The surface covered by the binder lay on a cullin neddylation domain-containing protein from Digenea. It consisted of a helix with a nonpolar face and charged flanks, the loop and helix start that followed it, and an outlying arginine. The binder was a 63-residue miniprotein that laid two helices across this patch.

Target sequence: MPLTPENQVQSITVKESEPERQETRARADENRRYVIEATIVRVMKARKTLGHGQLVVEVIEQLKSRFVPTPVMIKQRIESLIEREFLARMEDDRRVYRYLA

Starting binder sequence: SDIEEEKERVVERLLRLFIESLPLFVREFEDEEDPEERRAAILEFVRAFISLIRRRLREVDNQ

Backbone model:
């Protein structure tokens, strides 16, 4: 096999391996989670107290130009922020959140 | 007028967003066993969306 430049072998097909595709998806998913969390915090910091439905609508509306988050994704990020004590559920209505700082 | 045309575009855009989002929001509550809590959550989402539309229309009026 004459060693023409390695470019000739690469010109057949250059594509990501399966592990590289998984790493690319994982980074994109992590970035989406980060953006959703940042948006939730921004909204809650401004509003202080907000119901679940209102929070979901505002997050979807603010992010629609980048990607459309699903309500499940938003709920999962809300739960993560509660676990990390950035938000708390109100005792008298667990569908209402308050911003903790 | 240009203002009224802009308002029509805003309403159309937000209604499309609502149509895409409502079934996903309803699915979030499939496991809620209390039907009154499920209805209350869905009504809150609908009211929140109406409030969003009203707020965006006020912003167009104030431009």
């Amino acid at each position: 096999m004459p060693l023409t430049p390695e470019n000739q072998v690469q010109s057949i097909t250059v594509k990501e391996s399966e592990p590289e595709r998984q790493e690319t998806r994982a980074r994109a998913d992590e970035n989406r989670r980060y953006v959703i969390e940042a948006t939730i915090v921004r909204v809650m910091k401004a509003r202080k107290t907000l119901g679940h439905g209102q929070l979901v609508v505002e997050v979807i509306e603010q992010l629609k130009s980048r990607f459309v988050p699903t309500p499940v994704m938003i709920k999962q990020r809300i739960e993560s922020l509660i676990e990390r004590e950035f938000l708390a559920r109100m005792e008298d209505d667990r569908r209402v959140y308050r911003y903790l700082a | 007028s240009d203002i009224e045309e802009e308002k029509e575009r805003v309403v159309e855009r937000l209604l499309r967003l609502f149509i895409e989002s409502l079934p996903l929001f309803v699915r979030e509550f499939e496991d809620e066993e209390d039907p009154e809590e499920r209805r209350a959550a869905i009504l809150e989402f609908v009211r929140a969306f109406i409030s969003l539309i009203r707020r965006r229309l006020r912003e167009v009026d104030n431009q």

All structures and binding outcomes described here were computed rather than measured in experiments.

At the start, the binder's first helix set Leu17, Leu24 and Phe25 against a strip of the target that included His52, Val56, Ile60 and Pro71. Its second helix surrounded target Val57 with Phe45, Ala48, Phe49 and Leu52. Around the edge, binder Glu37 and Glu44 formed salt bridges with target Arg95, while binder Arg55 and Arg56 paired with target Glu58 and Glu61. Each trial was compared with the parent sequence, meaning the best design up to that point.

Introducing V10A into the binder left its predicted affinity for the target about the same. Neither valine nor alanine made a steady target contact from this position on the first helix, so shortening the side chain cost the interface nothing evident. The parent sequence kept Val10.

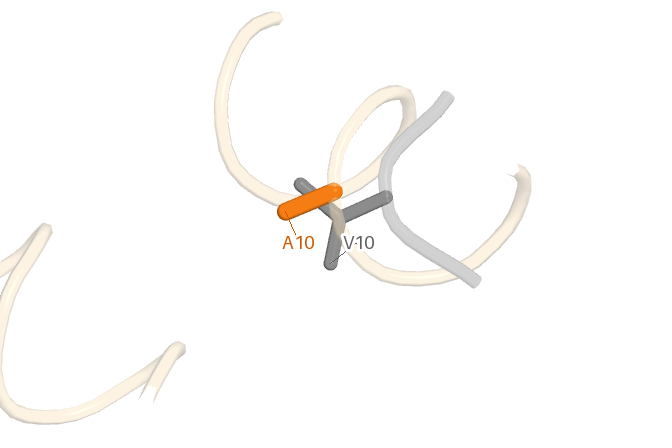
The V10A site, with no target residue close enough to be drawn; close-ups show the old side chain in gray, the new one in orange and target residues in blue. Each close-up shows one of several predicted models, with close polar atoms joined by dashes; some don't hold up in repeat predictions, and the text doesn't count them.

For F49W, the prediction was a large improvement in binding. Phe49, on the binder's second helix, had rested against target Val57, whereas tryptophan reached both Val57 and Ile60. The larger indole ring probably covered more of this nonpolar face. Binder Phe45 also gained contact with target Gly53, and binder Glu44 formed a hydrogen bond to that glycine's backbone. F49W was carried forward.

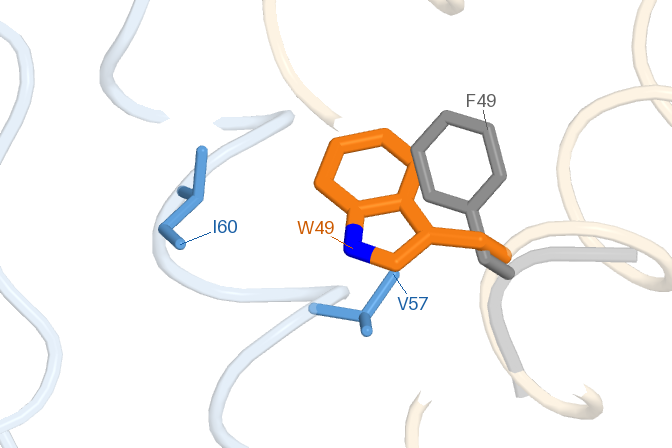
F49W beside target Val57 and Ile60.

Binding of the target after E44K was predicted to deteriorate sharply. On the binder's second helix, Glu44 had lain against target Gly51 and Gly53, combining its backbone hydrogen bond with the salt bridge to Arg95. The lysine variant could not be placed reliably on the target. A positive charge would be expected to repel the arginine, and lysine cannot accept a hydrogen bond. Glu44 was retained.

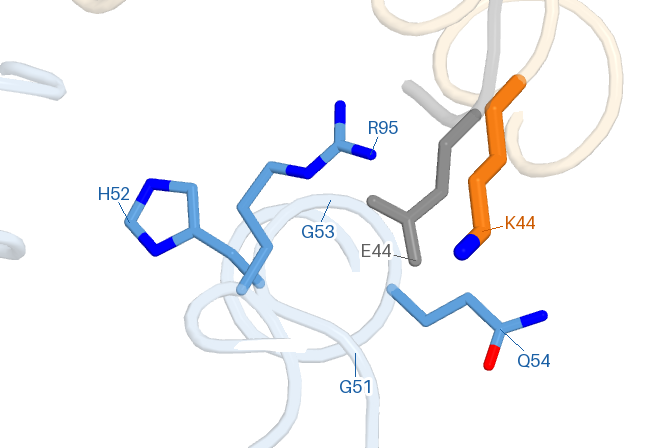
E44K with target Gly51, Gly53 and Arg95.

The predicted effect of E44L on target engagement was a large reduction, again without a dependable model of the complex. Leucine brought no repelling charge, but it could supply neither of glutamate's polar interactions. Repulsion alone was therefore unlikely to explain the position's sensitivity. The edit was dropped.

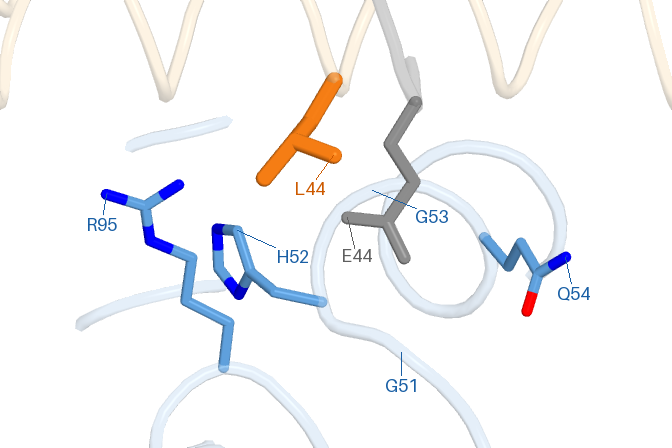
E44L with target Gly51, Gly53 and Arg95.

When E44Q was introduced, the complex was predicted to be weaker, though the loss was smaller than with lysine or leucine. Glutamine, close to glutamate in shape but neutral, made a hydrogen bond to target Arg95 in place of the salt bridge and lost the contacts with Gly51 and Gly53. Together, these variants suggested that the site preferred a carboxylate, with an amide only a partial substitute. Glu44 stayed.

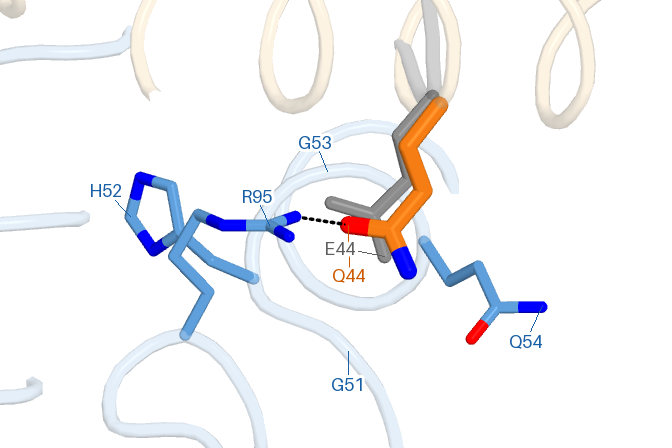
E44Q with target Gly51, Gly53 and Arg95.

The computed binding outlook for L15S+E28S was positive. Position 15 on the binder's first helix made no steady target contact before or after. Farther along, Glu28 had touched target Lys75 and hydrogen-bonded to His52. Ser28 instead nestled against target Pro71 and Val72 and made a backbone hydrogen bond to Lys75, while binder Phe29 gained contact with His52. A smaller side chain may have allowed a closer approach, although neither edit was tested alone. Both were carried forward.

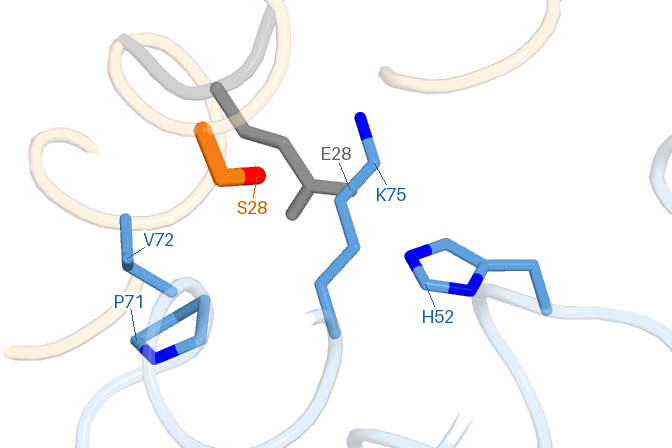
E28S with target His52, Pro71, Val72 and Lys75.

Introducing A40D kept the binder's predicted affinity roughly unchanged. Ala40, on its second helix, had only grazed target Arg95, and aspartate did the same. An opposite charge nearby did not produce a salt bridge, perhaps because the short side chain was poorly placed for one. The parent sequence kept Ala40.

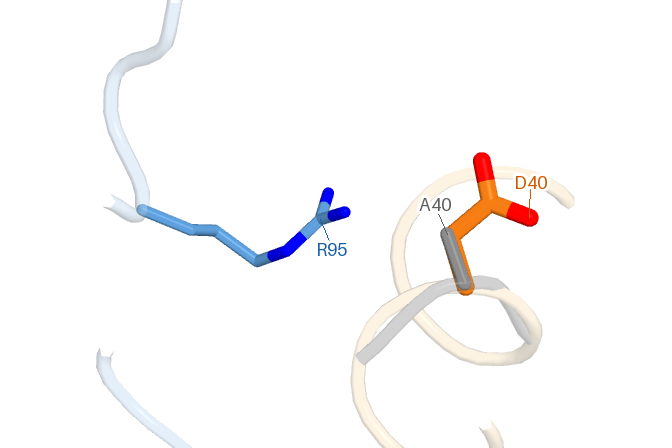
A40D near target Arg95.

For F25L+L52F, binding was predicted to deteriorate greatly. Binder Phe25 had spanned target His52, Gly53, Val56 and Pro71, while binder Leu52 had lain against Val57 and Glu61. No trustworthy bound arrangement emerged for the variant. Losing a broad ring at one site could have left a gap, and adding one at the other could have caused crowding, but the effects could not be separated. Neither edit was kept.

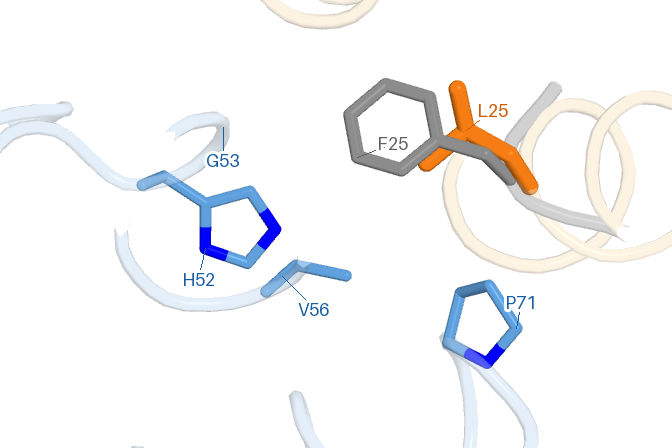
F25L with target His52, Gly53, Val56 and Pro71.

Modelled binding after L24F deteriorated. Leu24, on the binder's first helix, had touched target Thr70 and Pro71, but phenylalanine touched only the proline. Binder Phe25 and Phe45 both lost contact with target Gly53, although binder Arg13 gained a salt bridge to Glu61. The rigid ring may have fitted the loop less well and shifted the binder slightly. Leu24 was retained.

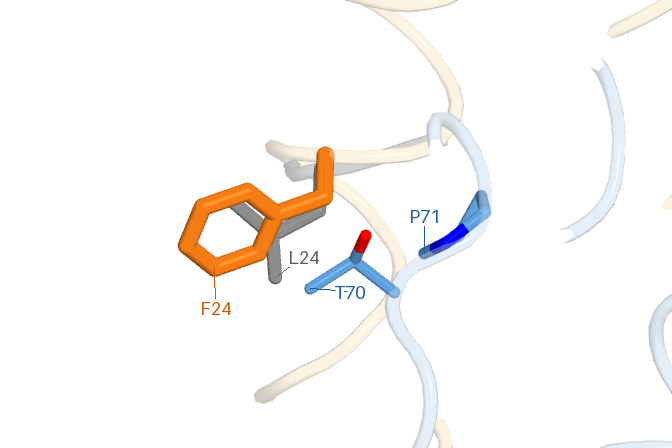
L24F beside target Thr70 and Pro71.

The effect of S21L+A40W on predicted target engagement was negligible. Binder Ser21 had only brushed target Ile60 and Pro71, whereas leucine made firm contact with Ile60, and binder Trp40 leaned against target Arg95. Meanwhile, binder Leu17, Leu24 and Phe25 lost their respective contacts with target Lys64, Thr70 and Gly53. The added bulk seemed to trade some contacts for others, and the parent sequence was unchanged.

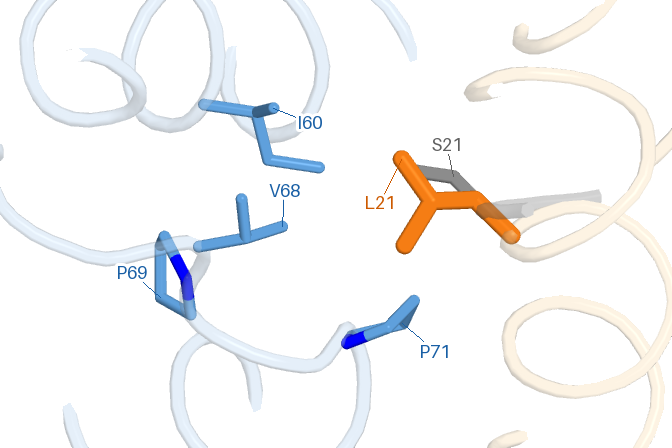
S21L with target Ile60, Val68, Pro69 and Pro71.

When R55H+R56H was introduced, the complex was predicted to be about as tight as before. On the binder's second helix, His55 made no steady target contact, giving up both the salt bridge to Glu58 and an unfavorable approach to Arg47. His56 replaced the salt bridge to target Glu61 with a hydrogen bond. Binder Glu44 lost its salt bridge to Arg95 but gained contact with Gln54, and binder Leu17 gained Ile60. These changes may have offset one another. The tolerance also hinted that Glu44 offered more than its salt bridge. The arginines stayed.

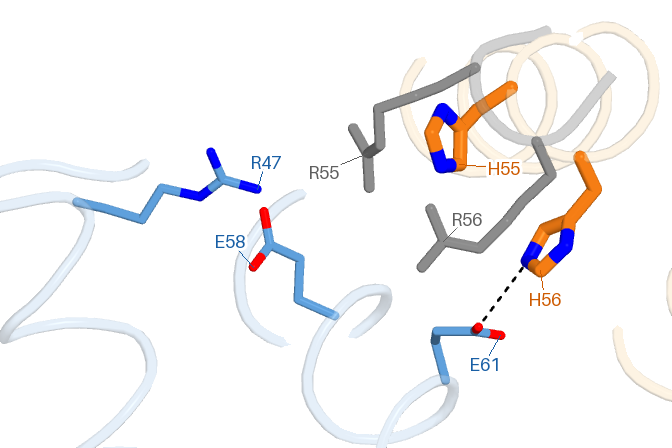
R55H+R56H with target Arg47, Glu58 and Glu61.

The computed binding outlook for F25L+F29Y was strongly negative. The edits altered the binder's broad Phe25 contact and the adjoining contact between Phe29 and target His52, and the variant's position on the target was uncertain. Both pairs containing F25L had now fared badly, which cast suspicion on the loss of that ring, but a contribution from the tyrosine hydroxyl could not be excluded. Both phenylalanines were retained.

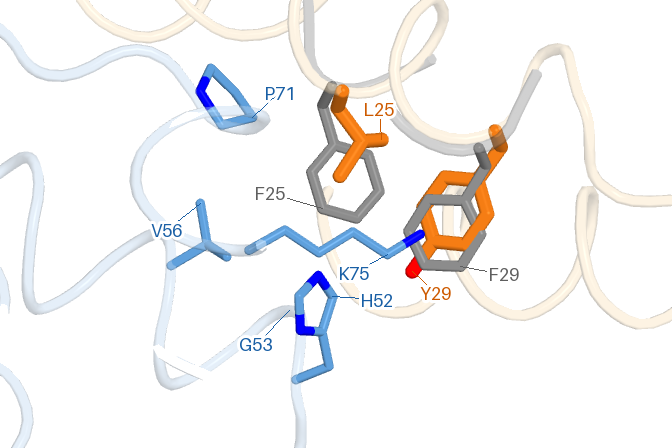
F25L+F29Y laid onto the earlier design's pose, with target His52, Gly53, Val56, Pro71 and Lys75.

Introducing F45D+R56D greatly lowered the predicted affinity. Binder Phe45 had covered target Gly53, Val56 and Val57, and binder Arg56 had paired with Glu61. The variant yielded no reliable complex. One aspartate would have put a charge against a nonpolar patch, and the other would have faced a like charge, so either could have been costly. The pair was discarded.

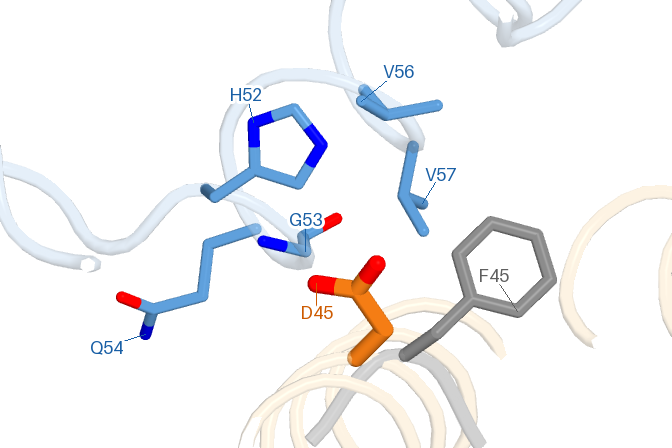
F45D laid onto the earlier design's pose, with target Gly53, Val56 and Val57.

For L24R+S28G, the prediction was a steep decline in binding. Binder Leu24 and Ser28 had together covered target Thr70, Pro71 and Val72, and the variant could not be positioned with confidence. Arginine would have brought a long, charged side chain to a largely nonpolar spot, while glycine tends to destabilize helices. Their separate contributions remained unknown, and neither was carried forward.

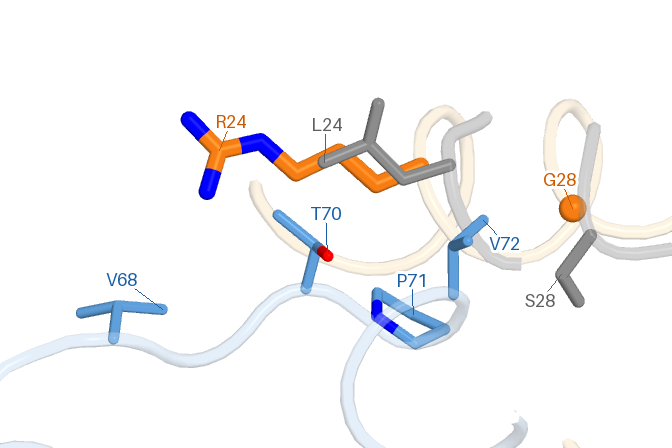
L24R+S28G with target Val68, Thr70, Pro71 and Val72.

Predicted binding after L52Y deteriorated sharply. Tyrosine touched target Val57 and Glu61 just as leucine had, so the local contacts did not explain the loss. Elsewhere, binder Leu17, Leu24 and Phe25 lost their respective contacts with target Val68, Thr70 and Gly53, and binder Glu44 came near the like-charged target Asp93. The larger ring may have tilted the binder, which raised the possibility that L52F had also done harm earlier. Leu52 stayed.

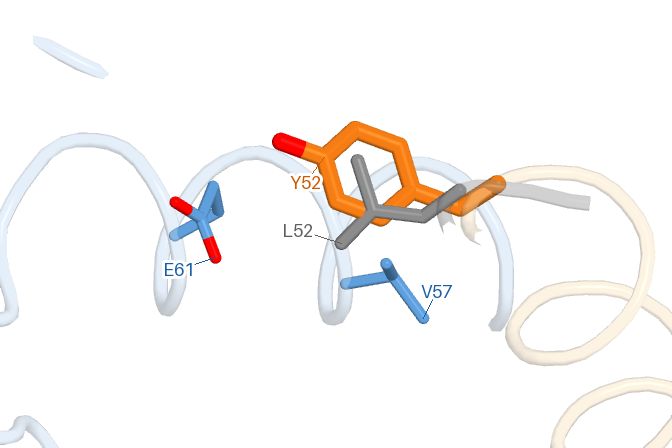
L52Y beside target Val57 and Glu61.

The predicted effect of R56L on target engagement was minimal. Leucine gave up the binder's salt bridge to target Glu61 and made only glancing contact with that residue. In agreement with the histidine variant, this suggested that the ion pair contributed little, as is common where water can reach both charges. The parent sequence kept Arg56.

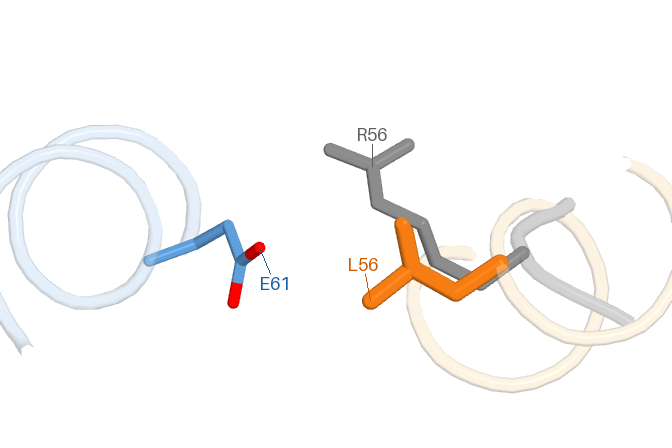
R56L near target Glu61.

When L24Y was introduced, the modelled complex was weaker. Like phenylalanine before it, tyrosine kept the contact with target Pro71 but lost Thr70, and binder Phe45 again lost contact with target Gly53. The similar results with both rings suggested that leucine's smaller, branched shape suited this site better. Leu24 was retained.

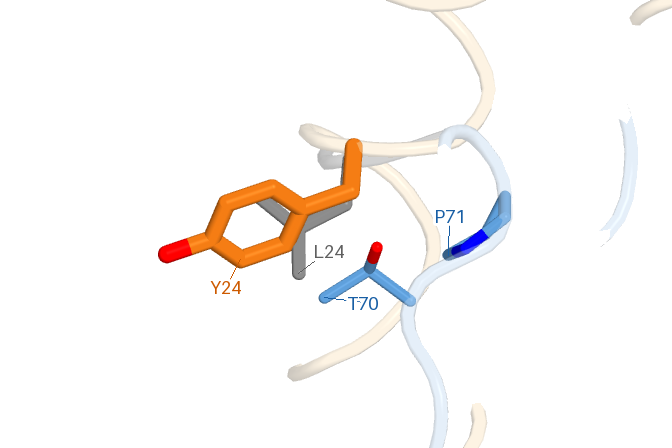
L24Y beside target Thr70 and Pro71.

The computed binding outlook for S21Q was positive. Where the binder's serine had scarcely reached the target, glutamine lay against Ile60 and formed a hydrogen bond to the backbone of Pro69. Its length and amide tip probably let it serve both a nonpolar surface and an exposed loop backbone, a combination unavailable to the leucine tried earlier. Binder Phe45 lost its contact with target Gly53, so that loss alone was unlikely to explain the results at position 24. S21Q was carried forward.

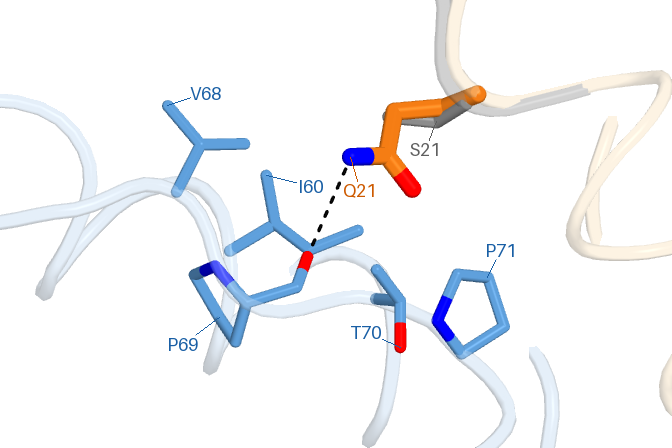
S21Q with target Ile60, Pro69 and Pro71.

Introducing F29M left the predicted affinity about the same. Binder Phe29 had rested against target His52, whereas methionine only skimmed His52 and Lys75. Binder Asp31 and Glu32 gained salt bridges to target Lys75 and Arg94, respectively, and binder Glu44 gained contact with Gln54. These gains may have compensated for the missing ring. The parent sequence kept Phe29.

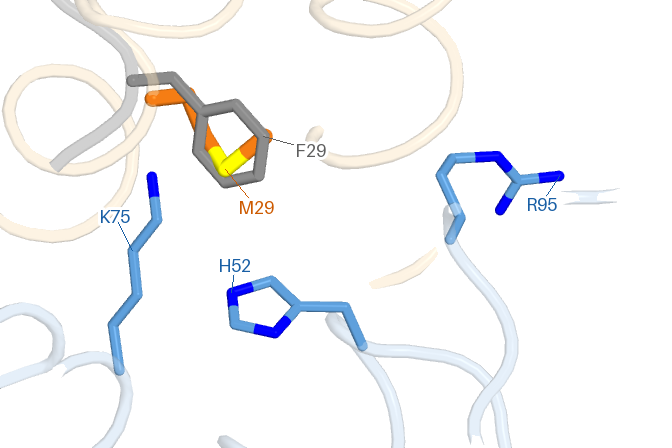
F29M with target His52, Lys75 and Arg95.

The best design overall carried L15S+S21Q+E28S+F49W. It was predicted to bind far better than the starting design, and its interface was modelled with confidence.

Final binder sequence: SDIEEEKERVVERLSRLFIEQLPLFVRSFEDEEDPEERRAAILEFVRAWISLIRRRLREVDNQ

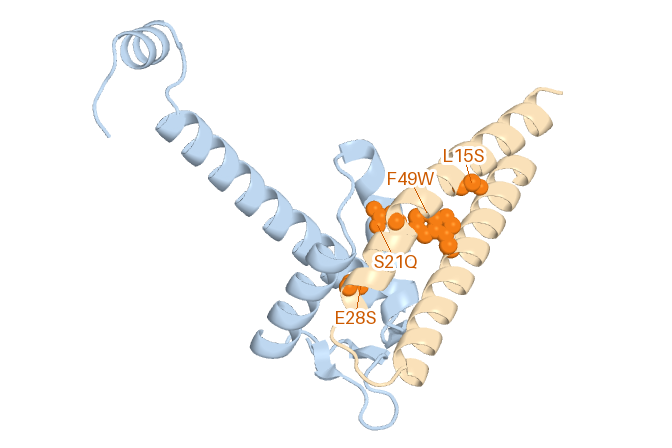
The final complex, with the target in pale blue, the binder in pale orange and the side chains that differ from the start as orange spheres.

The predictions favored a binder that covered the target's nonpolar face at Val56, Val57 and Ile60, together with Pro71, using side chains of well-matched size. On the binder, this meant tryptophan at 49, leucine at 24 and 52, and probably phenylalanine at 25 and 45, although those two were changed only in pairs. Among polar groups, the predictions favored glutamate at 44, facing target Gly53 and Arg95, and glutamine at 21, reaching the backbone of target Pro69. Serine at 28 appeared to suit target Pro71 and Val72, though its benefit was never separated from that of L15S.

Binder positions 10, 29, 40, 55 and 56 tolerated some substitutions without predicted gain. The changes to avoid were aromatic rings at 24, tyrosine at 52, loss of the carboxylate at 44 and, less certainly, charged side chains against the nonpolar surface. Added bulk was favored where it extended coverage of that surface while leaving the rest of the binder well seated.